A tryptophan at the start of a helix marks the site where this nanobody meets its target, a C-type lectin domain-containing protein from Oreochromis. The site runs along that helix and spreads onto the neighboring loops.

Target sequence: HDMKPKKQCPNGWTEYSNLCFIYVFHAMSWAQAQRNCDFMKANLASVHTFEEYKFVQHLIFNSTHASQQTWLGGSDAQENGYWFWIDGTQFRYTNWYWCPGQPNNDYFTSERCLQINSSGKCWDNKSCTNLLPSVCVKNIESFLGHSKA

Starting nanobody sequence: QVQLVESGGGLVQAGGSLRLSCAASRRTSDLQFMAWFRQAPGKEREFVAKITWSSGRTTYGDSVKGRFTISRDNAEYLVYLQMDSLKPEDTAVYYCAALYDYYSGGLLDFKFYWGQGTQVTVSS

Predicted starting complex, target first:
Amino acid sequence: HDMKPKKQCPNGWTEYSNLCFIYVFHAMSWAQAQRNCDFMKANLASVHTFEEYKFVQHLIFNSTHASQQTWLGGSDAQENGYWFWIDGTQFRYTNWYWCPGQPNNDYFTSERCLQINSSGKCWDNKSCTNLLPSVCVKNIESFLGHSKA
Amino acid sequence: QVQLVESGGGLVQAGGSLRLSCAASRRTSDLQFMAWFRQAPGKEREFVAKITWSSGRTTYGDSVKGRFTISRDNAEYLVYLQMDSLKPEDTAVYYCAALYDYYSGGLLDFKFYWGQGTQVTVSS
Repeated sequence: HDMKPKKQCPNGWTEYSNLCFIYVFHAMSWAQAQRNCDFMKANLASVHTFEEYKFVQHLIFNSTHASQQTWLGGSDAQENGYWFWIDGTQFRYTNWYWCPGQPNNDYFTSERCLQINSSGKCWDNKSCTNLLPSVCVKNIESFLGHSKA
Repeated sequence: QVQLVESGGGLVQAGGSLRLSCAASRRTSDLQFMAWFRQAPGKEREFVAKITWSSGRTTYGDSVKGRFTISRDNAEYLVYLQMDSLKPEDTAVYYCAALYDYYSGGLLDFKFYWGQGTQVTVSS
């Protein structure tokens, strides 16, 4: 009956690299999607390595049986051309995973949000008002399996 | 349309502490979060911390985690950044930021507002 604290993701979330991810099917604007992740104590997901990129693509495919257009947590809303991840992790300005010719650095306010799988299996900056499903990420939490109220 | 006013910057020795504050002029429930960013000379603007307005949930940049604390006075629309164990690398202009919901043609979008910035200088 004794319990050691262990870290595990809630039911319905997928564990990867000490994080918990969930695919959210309901199509929402970027701002709504971030608010929705926030209700679940999460943020729209970031991607930092090729392995994380592959994991996120597999999560989308396993959830939808397609390479579905999906919101991630990148935005340059803080200043055009200067991307950040809403989860506070550093946005590295390497040219991985962007679709050809992206991101564009136009001053159009509506194209300031990062999605995956728009014109190919790559990233694109698109109107933040588009309604898309999303991926949320949160830190994996410790809890005692049956002693938690 | 939204004004953010920072205060509390200054000169401090390494190992010291400062507390920044920021007041938002628009006090409405469409405020999604407030945040702090910083920019050192010759560097890109860096995310420091954010706080979700409705819940008080916080997120921190990796370089400040464990040393900085973001908090809020929900009723007064004030956000604070408590900066402890300061290092010379923390020298920067610190900007308050806020993200508000915004309807554009019936679709939910957002607007991101900036303060003027407050200088923090950490001497060795």

Every structure and binding outcome here is computed, and none is measured. Residues are numbered sequentially along each chain, without an antibody numbering scheme. Each mutant is made from the running best, initially the starting nanobody, and compared with it.

## Mutant 1: D109->Y

Under D109->Y, predicted binding to the target is far worse. The binder's D109, in CDR3, rests against target T129. The tyrosine mutant has no reliable pose, so its contacts are unknown. A large ring may fit poorly where a short acidic side chain sat.

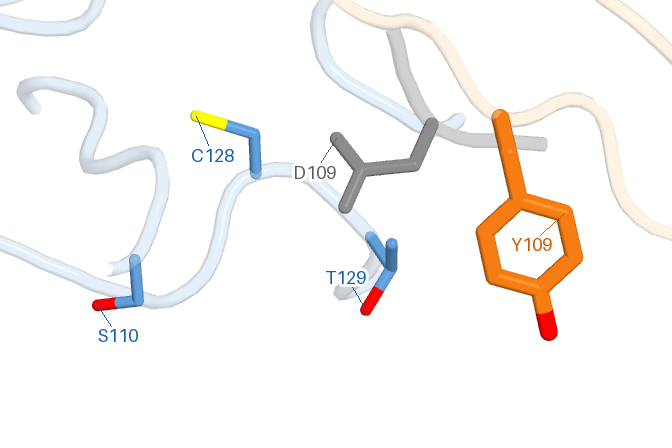
D109->Y beside target S110, C128 and T129, with the old side chain gray, the new one orange and target residues blue. In every panel, a dashed line is a polar contact in that particular model; some don't hold up in repeat predictions, and the text doesn't count them.

## Mutant 2: D109->V

With D109->V applied, binding is predicted to be reduced, and again the model cannot place the binder with confidence. Valine is close to aspartate in size, so bulk alone does not explain both losses. Aspartate's polarity, or the loop shape it allows, may matter beside target T129. D109 stays.

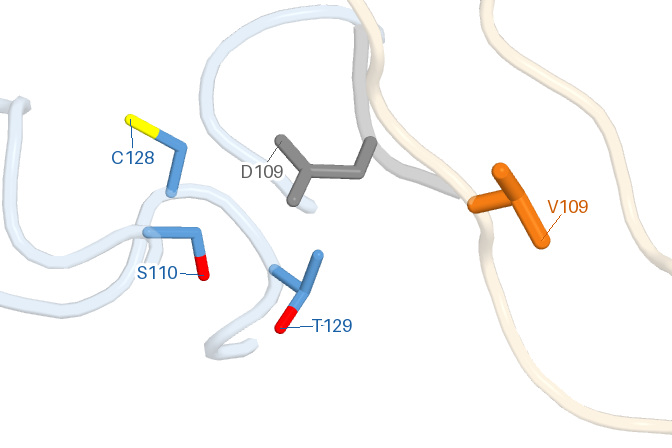
D109->V with target S110, C128 and T129.

## Mutant 3: L107->K

The L107->K variant is predicted to bind neither more strongly nor more weakly than the running best. Leucine and lysine both lean on target T129 from this CDR3 position. Lysine's hydrocarbon stem probably stands in for leucine while its charge stays in solvent. The mutation is not kept.

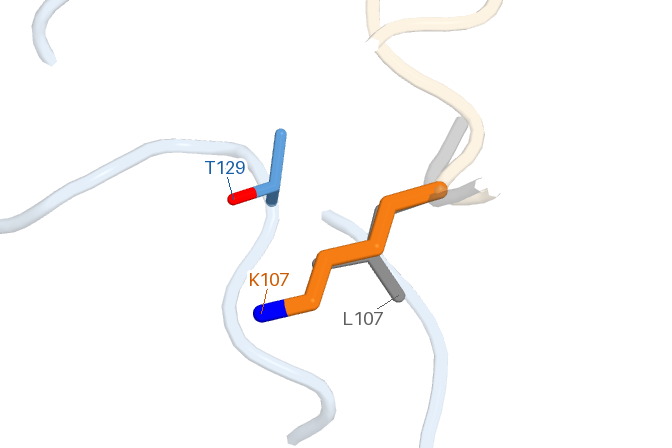
L107->K with target T129.

## Mutant 4: F112->S

The computed outcome of F112->S is a large loss of binding. The binder's F112, in CDR3, lies against Q78 in a target loop, and the serine mutant yields no dependable pose. Serine probably offers too little surface to replace the ring.

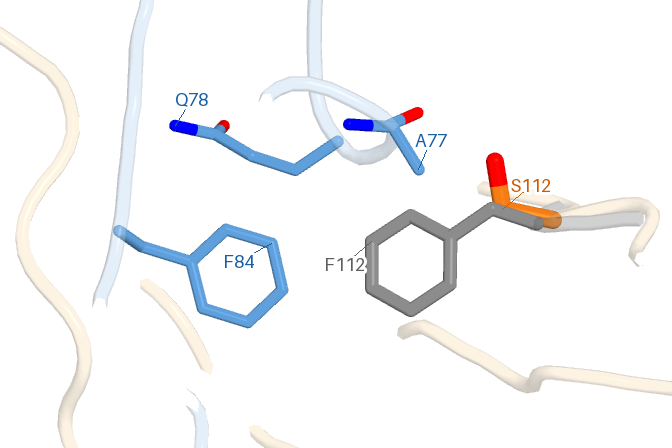
F112->S laid onto the earlier design's pose, with target A77, Q78 and F84.

## Mutant 5: L107->V

Here L107->V raises predicted binding. Valine touches target T129 just as leucine does, so the contacts do not explain the gain. A shorter, beta-branched side chain may steady the loop. This mutant becomes the running best.

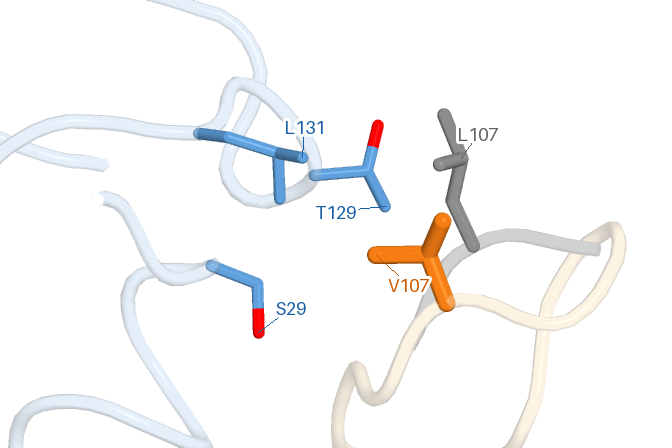
L107->V with target S29, T129 and L131.

## Mutant 6: F112->W

The model says F112->W weakens the interface. In the running best, the binder's F112 meets both Q78 and F84 of the target, while the tryptophan mutant's pose is uncertain. The larger ring may be hard to seat in this background, and the mutation is set aside.

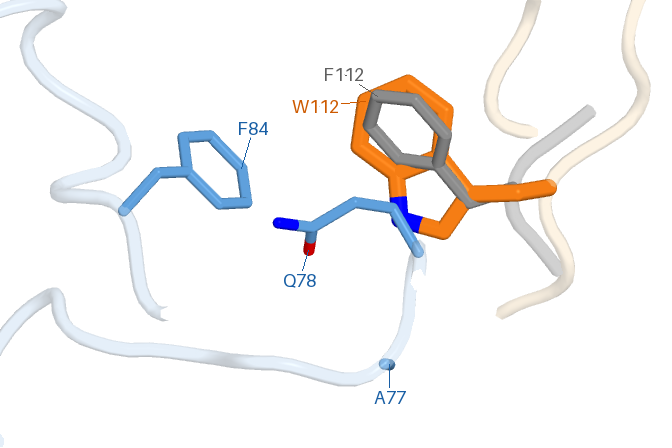
F112->W with target A77, Q78 and F84.

## Mutant 7: F112->S

Under F112->S, now combined with V107, predicted binding is far worse. The ring that covered target Q78 and F84 is gone, and no trustworthy pose emerges. The same result in two backgrounds suggests that this position needs substantial packing surface.

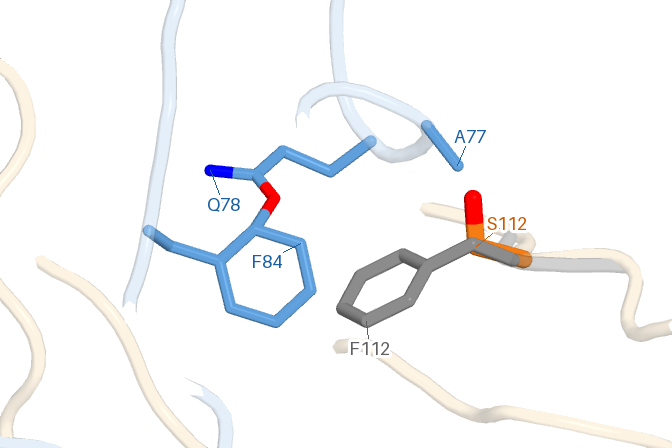
F112->S overlaid on the earlier design's pose, beside target A77, Q78 and F84.

## Mutant 8: K50->E

With K50->E applied, binding is expected to be greatly reduced. The binder's K50, in CDR2, hydrogen-bonds to target N43 and the backbone of I86. The mutant cannot be placed reliably. Glutamate cannot donate a hydrogen bond to a backbone carbonyl as lysine can, and its negative charge may be unwelcome near the target's acidic residues.

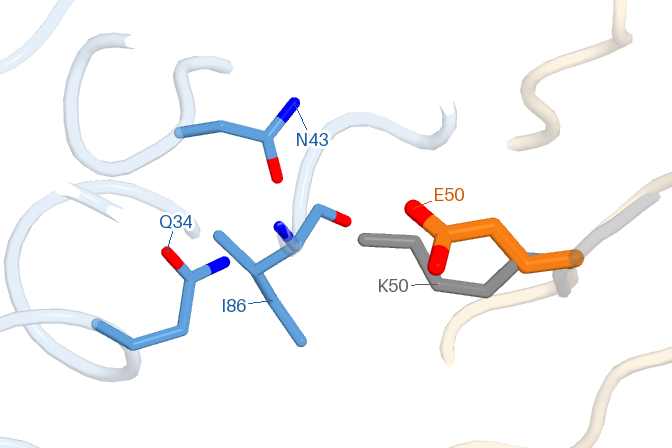
K50->E laid onto the earlier design's pose, with target Q34, N43 and I86.

## Mutant 9: L108->W

The L108->W variant is predicted to be a weaker binder than the running best. The binder's L108, in CDR3, lies on target A31 and Q32 at the start of the helix, with its backbone hydrogen-bonded to target S29. Tryptophan leaves the pose in doubt. Its bulk may push the loop away from that close approach.

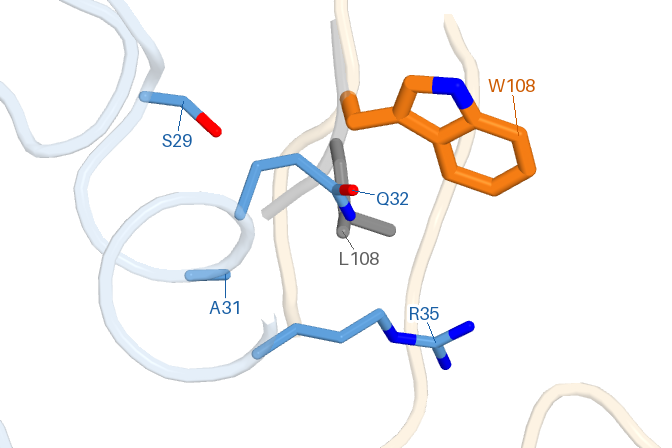
L108->W with target S29, A31, Q32 and R35.

## Mutant 10: Y103->F and F110->P

The predicted outcome of Y103->F with F110->P, both in CDR3, is a large loss of binding. The binder's Y103 has no lasting contact with the target, whereas its F110 nestles among target W30, A31, A77, C113 and C128. The double mutant has no credible pose. Proline is the likelier cause, since it removes the ring from a hydrophobic pocket and constrains the backbone, but neither mutation is tested alone.

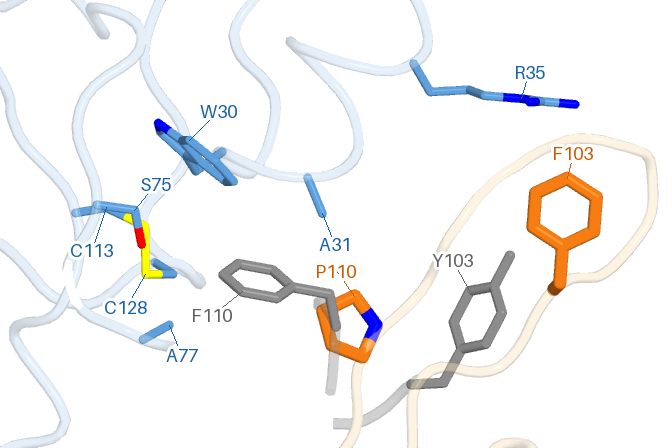
Y103->F and F110->P with target W30, A31, R35, S75, A77, C113 and C128.

## Mutant 11: F33->L

Here F33->L lowers predicted binding. The binder's F33, in CDR1, sits against target I86, which leucine only grazes. Both side chains are hydrophobic, so the loss probably reflects the reach and breadth of the ring. F33 stays.

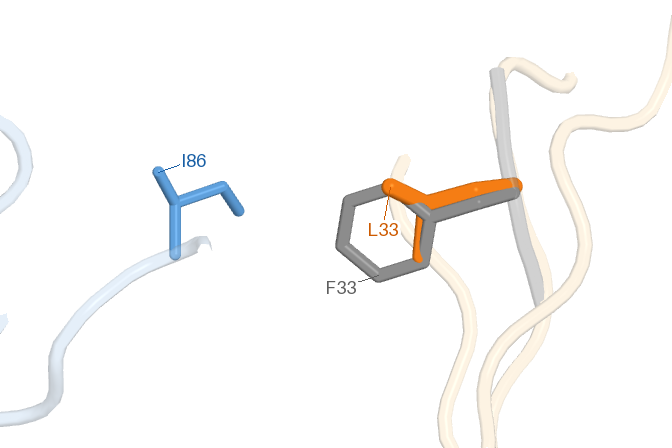
F33->L with target I86.

## Mutant 12: D101->F and F112->W

The model says D101->F with F112->W strengthens the interface. In CDR3, the binder's D101 forms a salt bridge with target R35. F101 gives that up and lies against target A31 and R35, a reasonable trade because arginine's long stem and flat head suit an aromatic neighbor. W112 retains the contacts with target Q78 and F84 and adds A77.

F112->W alone is predicted to weaken this same background, so the gain appears to depend on F101. D101->F is not tested alone, which leaves open whether W112 helps in its company or is merely tolerated. Both mutations enter the running best.

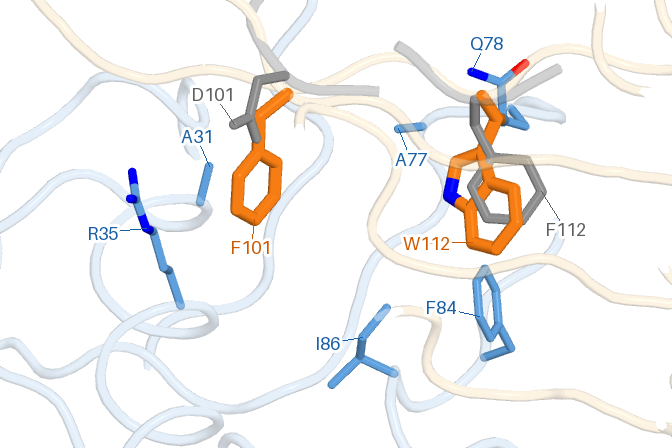
D101->F and F112->W with target A31, R35, A77, Q78, F84 and I86.

## Mutant 13: Q32->Y

Under Q32->Y, in the binder's CDR1, predicted binding is better. The glutamine makes no consistent contact, while tyrosine both packs against and hydrogen-bonds to target Q34 and D38. A ring tipped with a hydroxyl seems well suited to this polar helix face. In the framework, the binder's E44 leaves target Y82 and gains a hydrogen bond to target Q90. Y32 is carried forward.

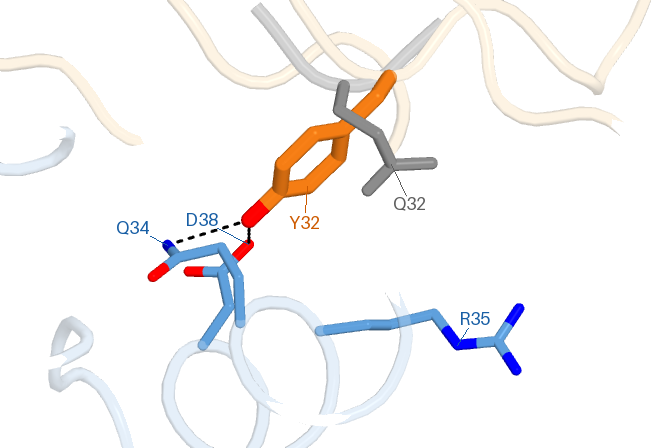
Q32->Y with target Q34, R35 and D38.

## Mutant 14: R57->T

With R57->T applied, predicted binding is roughly maintained. The binder's R57, in CDR2, forms a salt bridge with target D38 and touches K41, while threonine keeps no regular contact. The bridge apparently adds little, perhaps because it is exposed to solvent or because the binder's Y32 also engages D38. The running best retains R57.

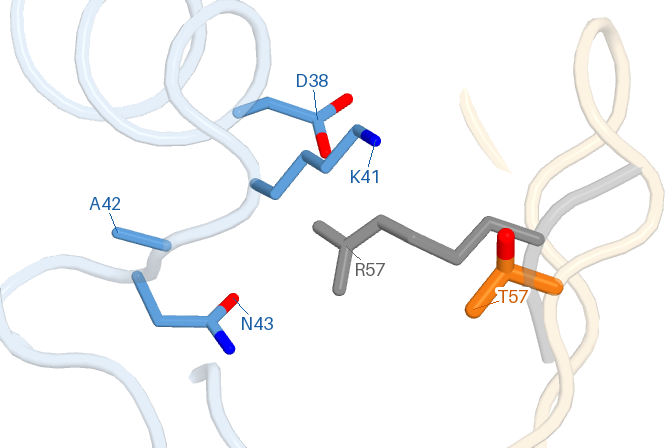
R57->T with target D38, K41, A42 and N43.

## Mutant 15: Y32->L

The Y32->L variant is predicted to be a much weaker binder than the running best. Leucine loses tyrosine's packing and hydrogen bonds with target Q34 and D38, and touches R35 instead. The binder's framework also lets go: F37 and F47 lose target F84, and E44 loses target Q90. A new hydrogen bond from binder R57 to the backbone of target A42 does not compensate. These scattered changes suggest that Y32 helps set the angle of the whole nanobody.

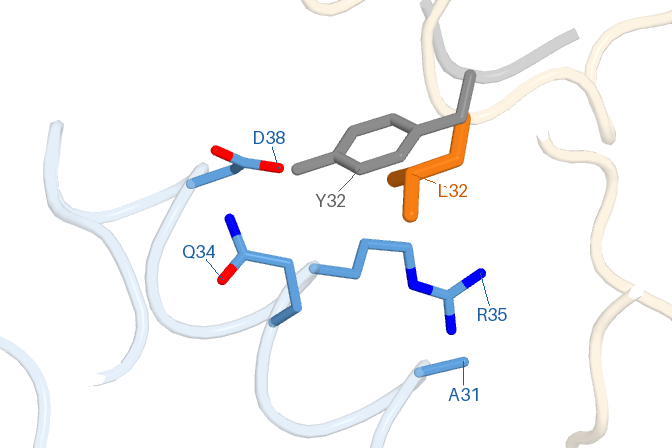
Y32->L with target A31, Q34, R35 and D38.

## The best design

The best design is mutant 13, which carries Q32->Y, D101->F, L107->V and F112->W. It is predicted to bind far better than the starting nanobody, and its modelled interface is confident.

Final nanobody sequence: QVQLVESGGGLVQAGGSLRLSCAASRRTSDLYFMAWFRQAPGKEREFVAKITWSSGRTTYGDSVKGRFTISRDNAEYLVYLQMDSLKPEDTAVYYCAALYFYYSGGVLDFKWYWGQGTQVTVSS

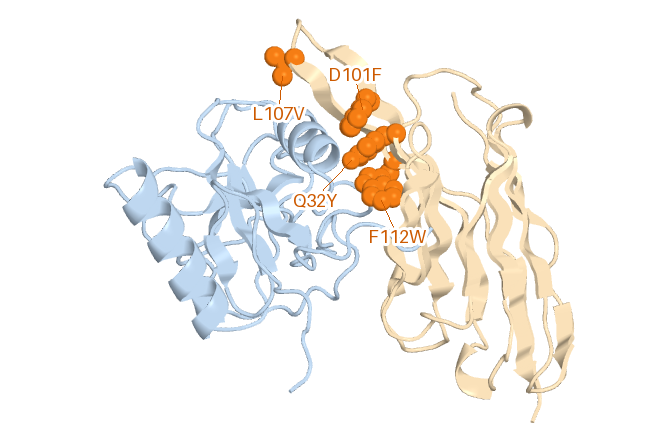
The whole final complex, with the target pale blue, the binder pale orange and the side chains that differ from the start as orange spheres.

## What this target wants

The predictions favor aromatic side chains across the site. Binder F110 fills the pocket by target W30, F33 covers target I86, and Y32 supplies a ring and hydrogen bonds at target Q34 and D38. Position 112 needs a ring against target Q78 and F84, with tryptophan favored only alongside F101 on target A31 and R35.

Around these rings, the predictions favor binder K50 at the backbone of target I86, L108 at the start of the helix, and V107 and D109 beside target T129. The salt bridges look less important, since binder R57 can be replaced with little change and the best design does without D101.

The changes to avoid, by these predictions, are leucine at binder position 32 or 33, glutamate at 50, tryptophan at 108, tyrosine or valine at 109, serine at 112 and, probably, proline at 110.